The target is a SnoaL-like domain-containing protein from Actinomycetes, possibly a single domain of it.

Target sequence: MSLSHDDKLAIQELSNSHTRHLDNHDVEAWAGCWVPDGQFIATYGTFTGHDAIKEFIRGHIAAGKEDGARHVMTNYVIEGDGDQATVYCLVVKLQVEEPPFIIASGVYNDVVVRTSDGWKFQSRQLDVDKGVFARAEQAAGALR

Starting minibinder sequence: SSEVEEIVDELEEEIKEFGEEVKDVDFGVFDYNEIVELYLEKLEEIRELMEAGVDEDELMEMLDKLEEILENIKETYDAAMLV

Folding the sequences together gives this model.
Amino acid sequence: MSLSHDDKLAIQELSNSHTRHLDNHDVEAWAGCWVPDGQFIATYGTFTGHDAIKEFIRGHIAAGKEDGARHVMTNYVIEGDGDQATVYCLVVKLQVEEPPFIIASGVYNDVVVRTSDGWKFQSRQLDVDKGVFARAEQAAGALR
Amino acid sequence: SSEVEEIVDELEEEIKEFGEEVKDVDFGVFDYNEIVELYLEKLEEIRELMEAGVDEDELMEMLDKLEEILENIKETYDAAMLV
Repeated sequence: MSLSHDDKLAIQELSNSHTRHLDNHDVEAWAGCWVPDGQFIATYGTFTGHDAIKEFIRGHIAAGKEDGARHVMTNYVIEGDGDQATVYCLVVKLQVEEPPFIIASGVYNDVVVRTSDGWKFQSRQLDVDKGVFARAEQAAGALR
Repeated sequence: SSEVEEIVDELEEEIKEFGEEVKDVDFGVFDYNEIVELYLEKLEEIRELMEAGVDEDELMEMLDKLEEILENIKETYDAAMLV
């Protein structure tokens, strides 16, 4: 059973609304986009279940890491059937205060599942693009 | 001397705090723990230069550069913590 066009639109809405929840610092809505045992898998760690996911993002926001930021999700490729799909997309994180600039970029590879409450993340895997480390490499060289 | 020592102590506190934040974070292709170690070594080098009587203006210029380096290191880490 292939995904309908309506299913692909709903899956994009899930991803876009999830990003909006992050940008609004809405922890409950952000974590609620996963199934209860879902995973956020990032380069820097894996967080399993709503409690771990919320604890991570609360600390992340409290440290100011989302201050003045917005995210753009694009270049979706969605494949699957009526009950489960994989989602590929790009993320670009922007500082939107003056002067605006690109903070980082990365690739999301997600597994989404149909539930009685709509589509939810089973897993979100984020791989940050390694160009983010360029200035740290320069700093390391200057310390040497 | 007193001003230099205060700034070195402040930067040491900041880099150690950053070190605690990053010690268990594995990006695979990049190791912030190595940078923390290098930074601490540079601060100790500045302490040795201060004890050897190096000019205070010269030490302050080195500390200005180290402050900029610390800010850059922290910014790249925050960026790498993409969500």

All structures and changes in binding described here are a computer model's predictions, not measurements.

## Step 1: Y32

What does Y32→F do to a binder tyrosine that rests on the target's F133 and A136?

The replacement is computed to be neutral, so the parent sequence, the best design so far, stays. Phenylalanine loses A136 but keeps F133, suggesting that the hydroxyl is dispensable.

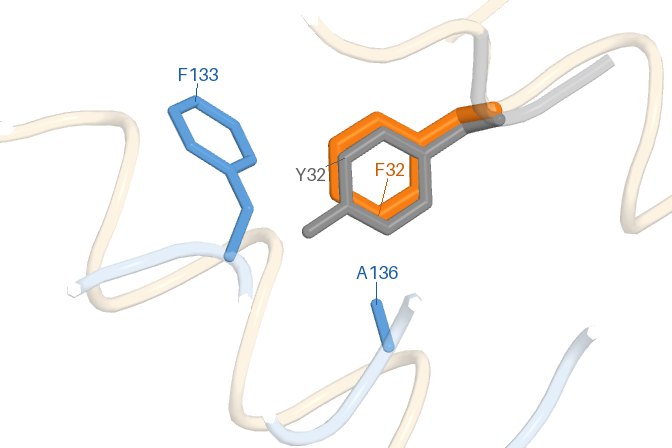
Y32→F beside F133 and A136, with the old side chain gray, the new one orange and target residues blue. Here and below, any dashes link polar atoms that lie close in one sampled model; the text counts only contacts that most of the models share.

## Step 2: Y39

The binder's Y39 lies against the target's L143. How does Y39→R fare?

It is expected to hurt and is not kept. Arginine still reaches L143, but the binder's Y32 and I35 lose target contacts. A charged side chain probably suits this nonpolar patch poorly.

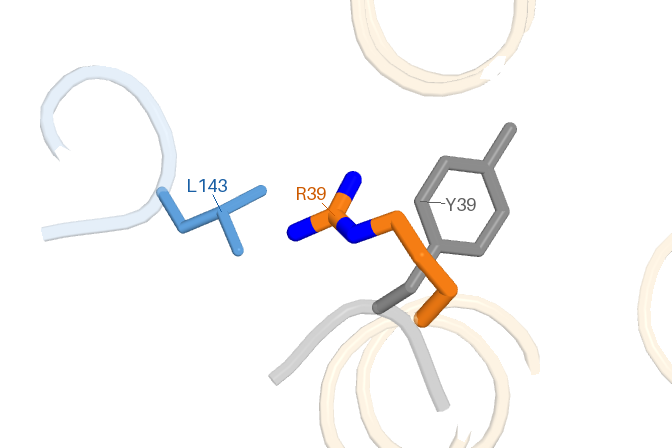
Y39→R with the target's L143.

## Step 3: V25, Y32, A80, M81

What follows from combining V25→W, Y32→H, A80→M and M81→L? On the target, V25 touches Y44, Y32 touches F133 and A136, A80 meets V132 and F133, and M81 meets Y44 and K65.

The design is far less likely to bind, by the model, and is dropped. Tryptophan adds the target's F47 and F56, and M80 keeps alanine's partners. However, H32 has no steady contact, L81 loses K65, and the binder's F27 leaves T43 and F133. Disturbed packing around F133 may outweigh the gains.

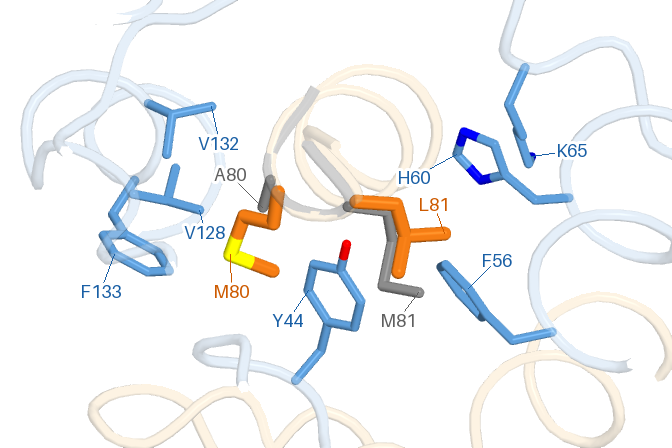
A80→M and M81→L near the target's Y44, K65, V132 and F133.

## Step 4: Y32, E34, I69, V83

Y32 rests on the target's F133 and A136, E34 forms a salt bridge with R144, I69 touches L143, and V83 sits among L22, W30, F56, I57 and H60. What about Y32→F, E34→R, I69→L and V83→I?

This set is computed to be unfavorable and is discarded. F32 keeps F133, L69 adds A139 and A142, and I83 trades I57 for F40. R34 loses the salt bridge and brings a like charge near the target's R144, a plausible but untested cause.

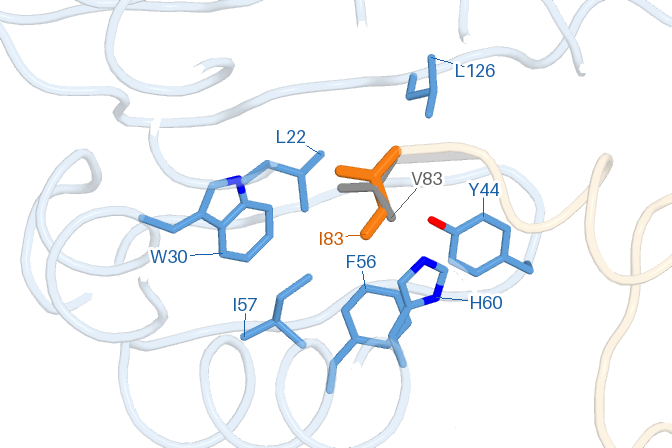
V83→I among target residues including L22, W30, F56, I57 and H60.

## Step 5: T76

Does T76→S matter, given that the threonine contacts the target's R135 and A136?

The model expects little change, and the parent sequence stands. Serine keeps A136 and hydrogen-bonds to the target's V132 backbone, while the binder's N72 loses its hydrogen bond to R135. These changes may cancel.

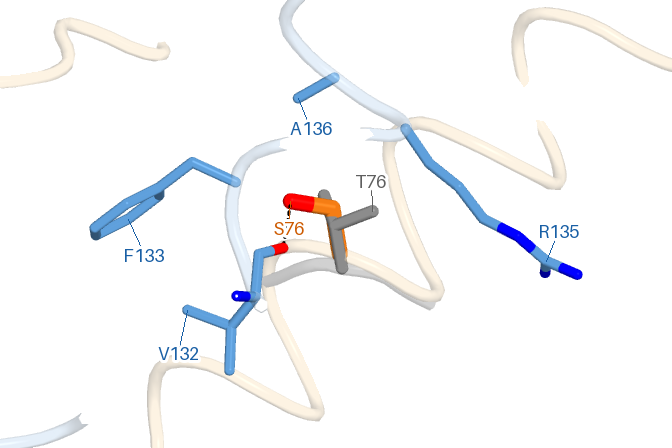
T76→S beside the target's V132, F133, R135 and A136.

## Step 6: V29

V29, in a binder loop, leans on the target's F133. What does V29→L bring?

It is expected neither to help nor to hurt, and is left behind. Leucine retains F133 and also reaches the target's K130, but brushing a flexible lysine probably adds little.

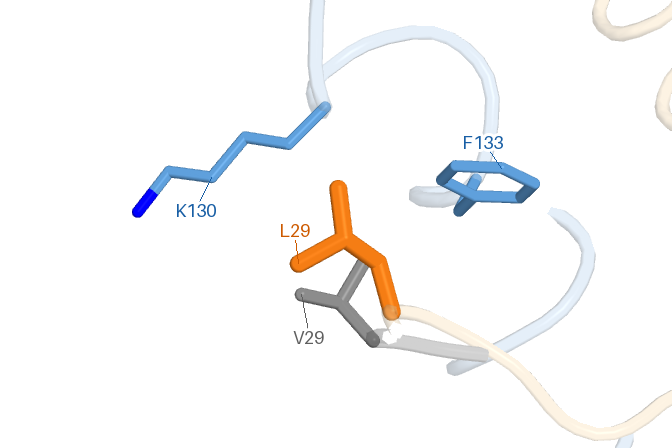
V29→L with the target's K130 and F133.

## Step 7: Y32, Y39, K42, A80

How do Y32→H, Y39→F, K42→M and A80→Y fare together? Y32 contacts the target's F133 and A136, Y39 and K42 flank L143, and A80 meets V132 and F133.

They are computed to be strongly unfavorable, and none is kept. H32 loses its partners, while F39 and M42 only graze L143. Y80 spreads onto the target's T43, Y44 and V128 as the binder's V25 and F27 lose Y44, so the large ring may displace the loop.

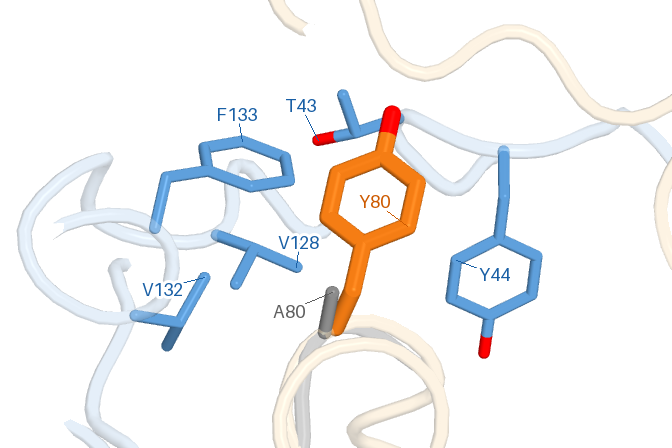
A80→Y among the target's T43, Y44, V128, V132 and F133.

## Step 8: V29, K65, E75, T76

V29 touches the target's F133, the binder's own K65 has no steady partner, E75 forms a salt bridge with R135, and T76 contacts R135 and A136. What comes of V29→D, K65→Y, E75→F and T76→S?

The design is more likely to bind, by the model, and becomes the parent sequence. D29 pairs with the target's K130, Y65 reaches A142, and F75 lies against F101, I103 and R135. S76 again hydrogen-bonds to the V132 backbone. Wider nonpolar coverage could explain the gain, though only T76→S has been tried alone, and it was neutral.

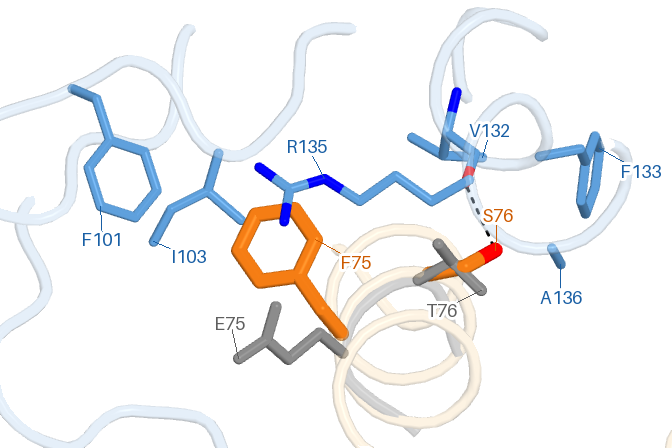
T76→S and E75→F near the target's F101, I103, V132 and R135.

## Step 9: F27, Y39, S76, A80

What happens with F27→L, Y39→F, S76→D and A80→T? On the target, F27 spans T43, Y44 and F133, Y39 touches L143, S76 contacts V132 and A136, and A80 meets V132 and F133.

The combination is expected to hurt badly, so the parent sequence stays. F39 and T80 keep their partners, but L27 loses T43. D76 exchanges the V132 hydrogen bond for bonds to the backbone of R135 and A136. Confining a charge there may be costly, although no replacement is isolated.

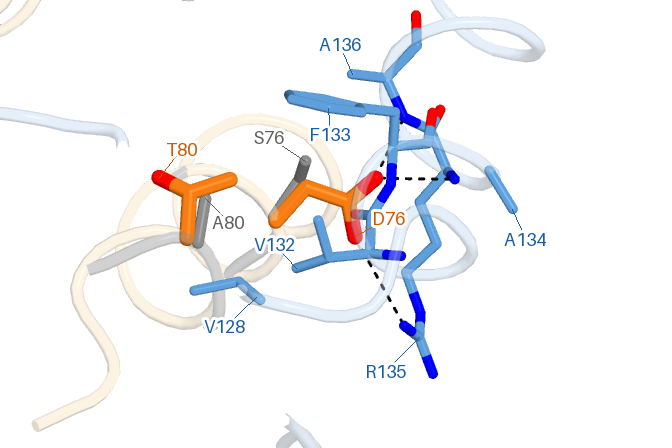
S76→D and A80→T near the target's V132, F133, R135 and A136.

## Step 10: Y77

The binder's Y77 rests against the target's K65. What is the effect of Y77→N?

It is computed to be unfavorable and is set aside. Asparagine hardly reaches the lysine, and the binder's F27 and Y32 lose Y44 and F133, respectively. The ring may support neighboring binder residues as well as touch the target.

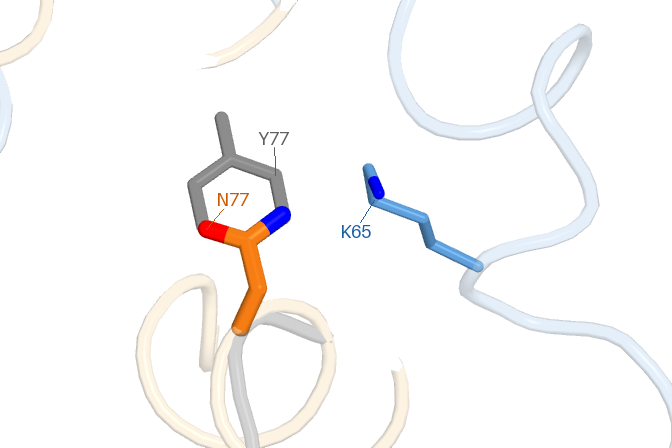
Y77→N with the target's K65.

## Step 11: Y39, I69, D78, A79

Y39 touches the target's L143, I69 touches A139 and L143, D78 forms a salt bridge with K65, and A79 meets I103 and V132. How does the binder respond to Y39→K, I69→V, D78→E and A79→P?

By the model, it is much less likely to bind, and the set is dropped. K39, V69 and P79 keep their partners, but E78 loses the salt bridge. Proline lacks the backbone NH that a helix uses, so it may also distort the binder's third helix.

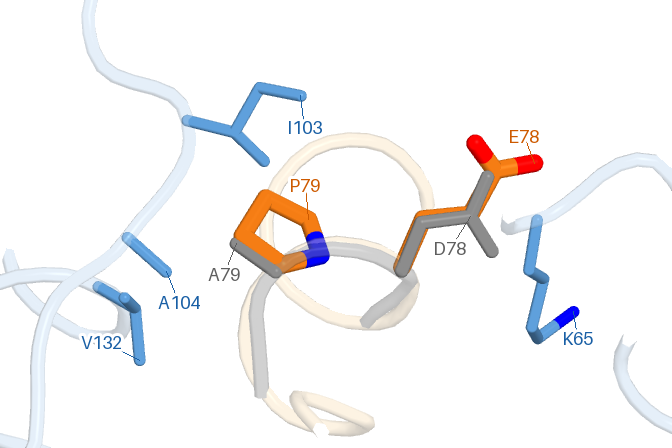
A79→P and D78→E beside the target's K65, I103, A104 and V132.

## Step 12: I69

What does I69→L do on its own, where isoleucine contacts the target's A139 and L143?

It is expected to help and joins the parent sequence. Leucine keeps both partners and adds A142. Branching farther from the backbone probably fits this shallow nonpolar surface better, and leucine also suits helices. Its companions may have masked this benefit in step 4.

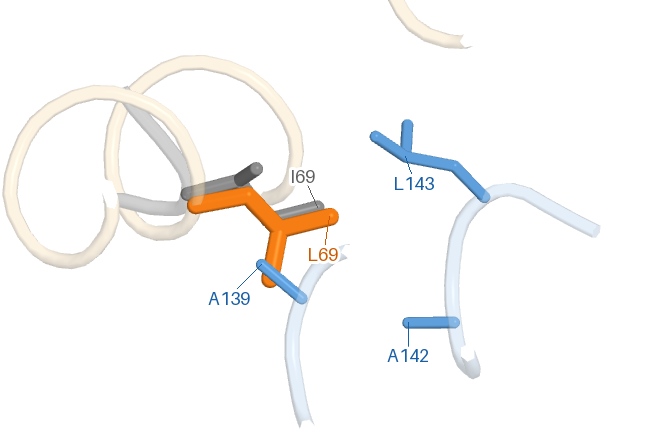
I69→L against the target's A139, A142 and L143.

## Step 13: D26

The binder's D26 only skims the target's T43 and Y44. What does reversing its charge with D26→R do?

The result is computed to be about the same, and aspartate stays. Arginine remains just as peripheral, which probably explains why the charge matters little.

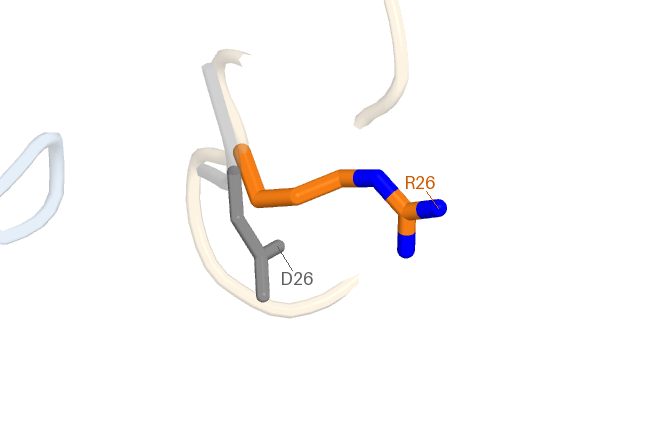
D26→R, with no target residue close enough to be drawn.

## Step 14: S76

S76 hydrogen-bonds to the target's V132 backbone and touches A136. How does S76→N compare?

This single replacement is computed to be strongly unfavorable and is not adopted. Asparagine loses both contacts and meets R135 instead, while the binder's N72 loses R135 and L69 loses A142. Threonine did about as well as serine without that hydrogen bond, so limited room is the likelier explanation.

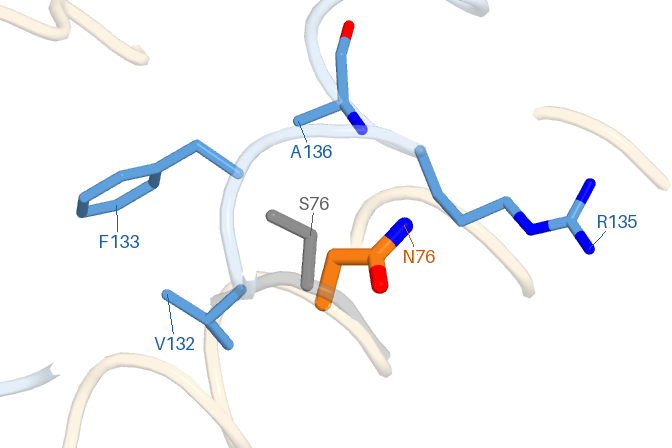
S76→N beside the target's V132, F133, R135 and A136.

## Step 15: F30, I35, Y39, I73

What results from F30→V, I35→V, Y39→L and I73→V? On the target, F30 covers F133, A136 and E137, I35 touches A136 and A140, Y39 touches L143, and I73 meets A139.

The design is about as likely to bind, by the model, so the parent sequence is unchanged. V30 and L39 retain their partners, while V35 and V73 make only marginal contact. This face seems to tolerate smaller side chains that remain nonpolar.

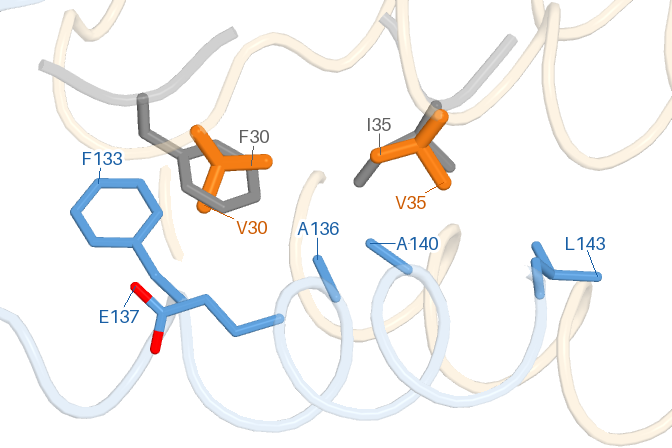
F30→V and I35→V near the target's F133, A136, E137, A140 and L143.

## Step 16: F30, L66, A79, L82

F30 covers the target's F133, A136 and E137, L66 grazes L143, and A79 meets I103 and V132. L82 nestles among K93, A104, S105, L126 and V128. What about F30→K, L66→M, A79→G and L82→F?

Together they are expected to hurt, and none carries forward. K30 loses A136 but forms a salt bridge with E137, M66 settles on L143, and F82 adds V91 and G106. G79 largely loses its packing and may loosen the helix, perhaps outweighing those additions.

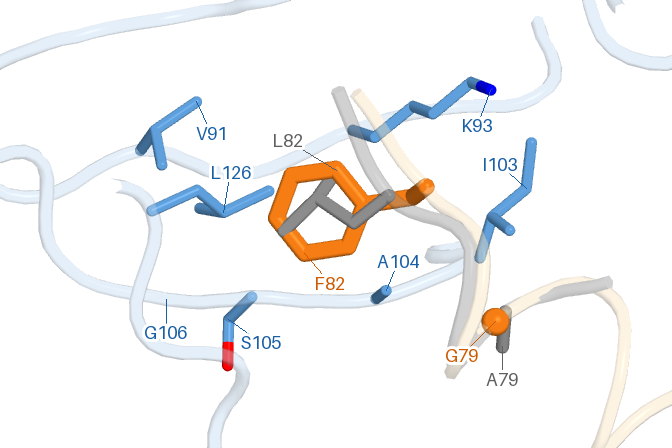
L82→F and A79→G near the target's V91, K93, I103, A104 and L126.

## Step 17: E34, Y65, A80, L82

How do E34→G, Y65→F, A80→Y and L82→F fare? E34 pairs with the target's R144, Y65 touches A142, A80 meets V132 and F133, and L82 occupies its pocket by A104 and L126.

The model computes them to be unfavorable, and they are discarded. G34 loses the salt bridge, F65 keeps A142, and Y80 adds Y44 and V128. F82 moves out to the target's H60 and K65. It stayed in the pocket in step 16, so crowding by Y80 may be involved.

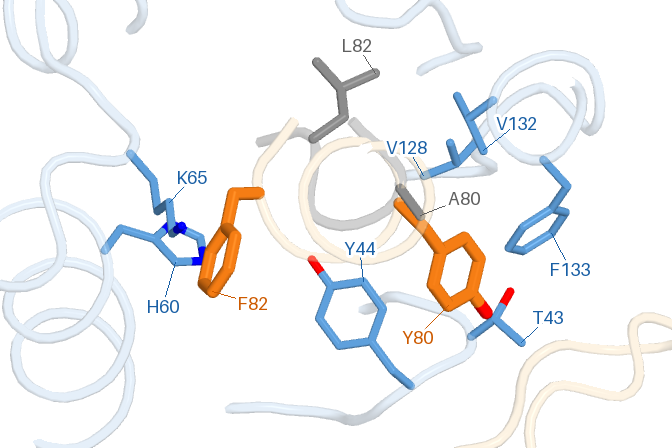
L82→F and A80→Y near the target's Y44, H60, K65, V132 and F133.

## Step 18: Y39, Y65, F75, S76

Y39 touches the target's L143, Y65 touches A142, F75 covers F101, I103 and R135, and S76 contacts V132 and A136. What follows from Y39→E, Y65→W, F75→Q and S76→W?

The design is less likely to bind, by the model, and the parent sequence stays. E39 keeps L143 and W65 gains it, but Q75 has no steady contact. W76 lies on R135 and A136 without the V132 hydrogen bond. Lost aromatic packing and crowding at position 76 may both contribute.

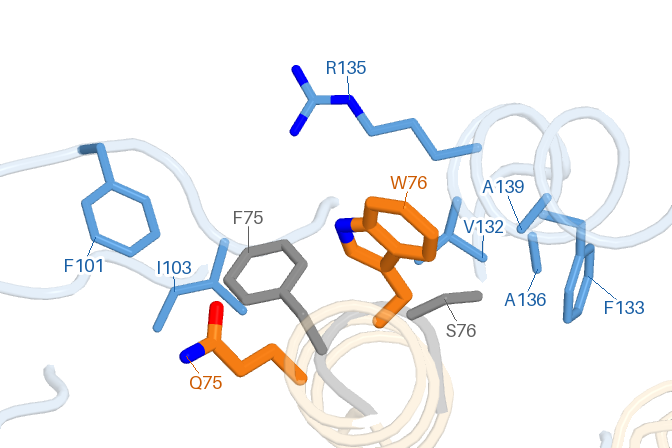
S76→W and F75→Q near the target's F101, I103, V132, R135 and A136.

## The resulting design

The best design comes from step 12 and carries V29→D, K65→Y, I69→L, E75→F and T76→S. It is more likely to bind than the start, by the model, and its interface is predicted with confidence.

Final sequence: SSEVEEIVDELEEEIKEFGEEVKDVDFGDFDYNEIVELYLEKLEEIRELMEAGVDEDELMEMLDYLEELLENIKFSYDAAMLV

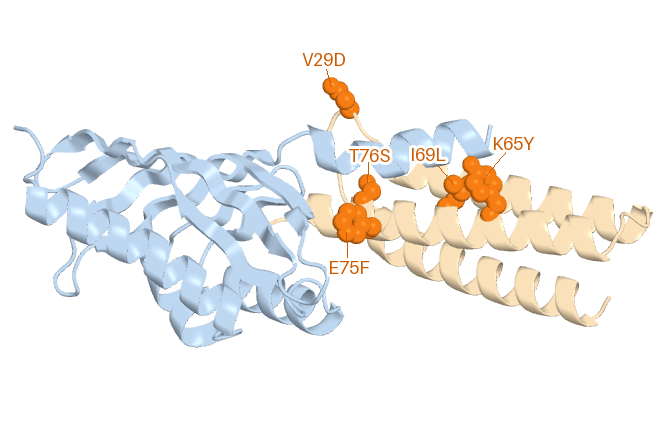
The final complex, with the target pale blue, the binder pale orange and side chains that differ from the start as orange spheres.

## What this target wants

The predictions favor nonpolar cover along the target helix from V132 to L143, supplied by the binder's F27, F30, Y32, I35, L38, Y39 and L69. Leucine at 69 is the only individually demonstrated gain in the model. The aromatics Y65 and F75 extend this cover, though their support comes from a combined step.

Position 76 favors serine or threonine, and Y77 is worth keeping beside the target's K65. Alanines at 79 and 80 lead into L82 and V83, which fill the target's nonpolar cavity. These four residues and the salt bridges from the binder's E34 and D78 changed only in combinations, all computed to be unfavorable, so their individual importance is uncertain.

The predictions most clearly discourage asparagine at 76 or 77 and arginine at 39. More tentatively, they argue against other charges at 39, histidine at 32, proline or glycine at 79, and extra bulk at 76 or 80.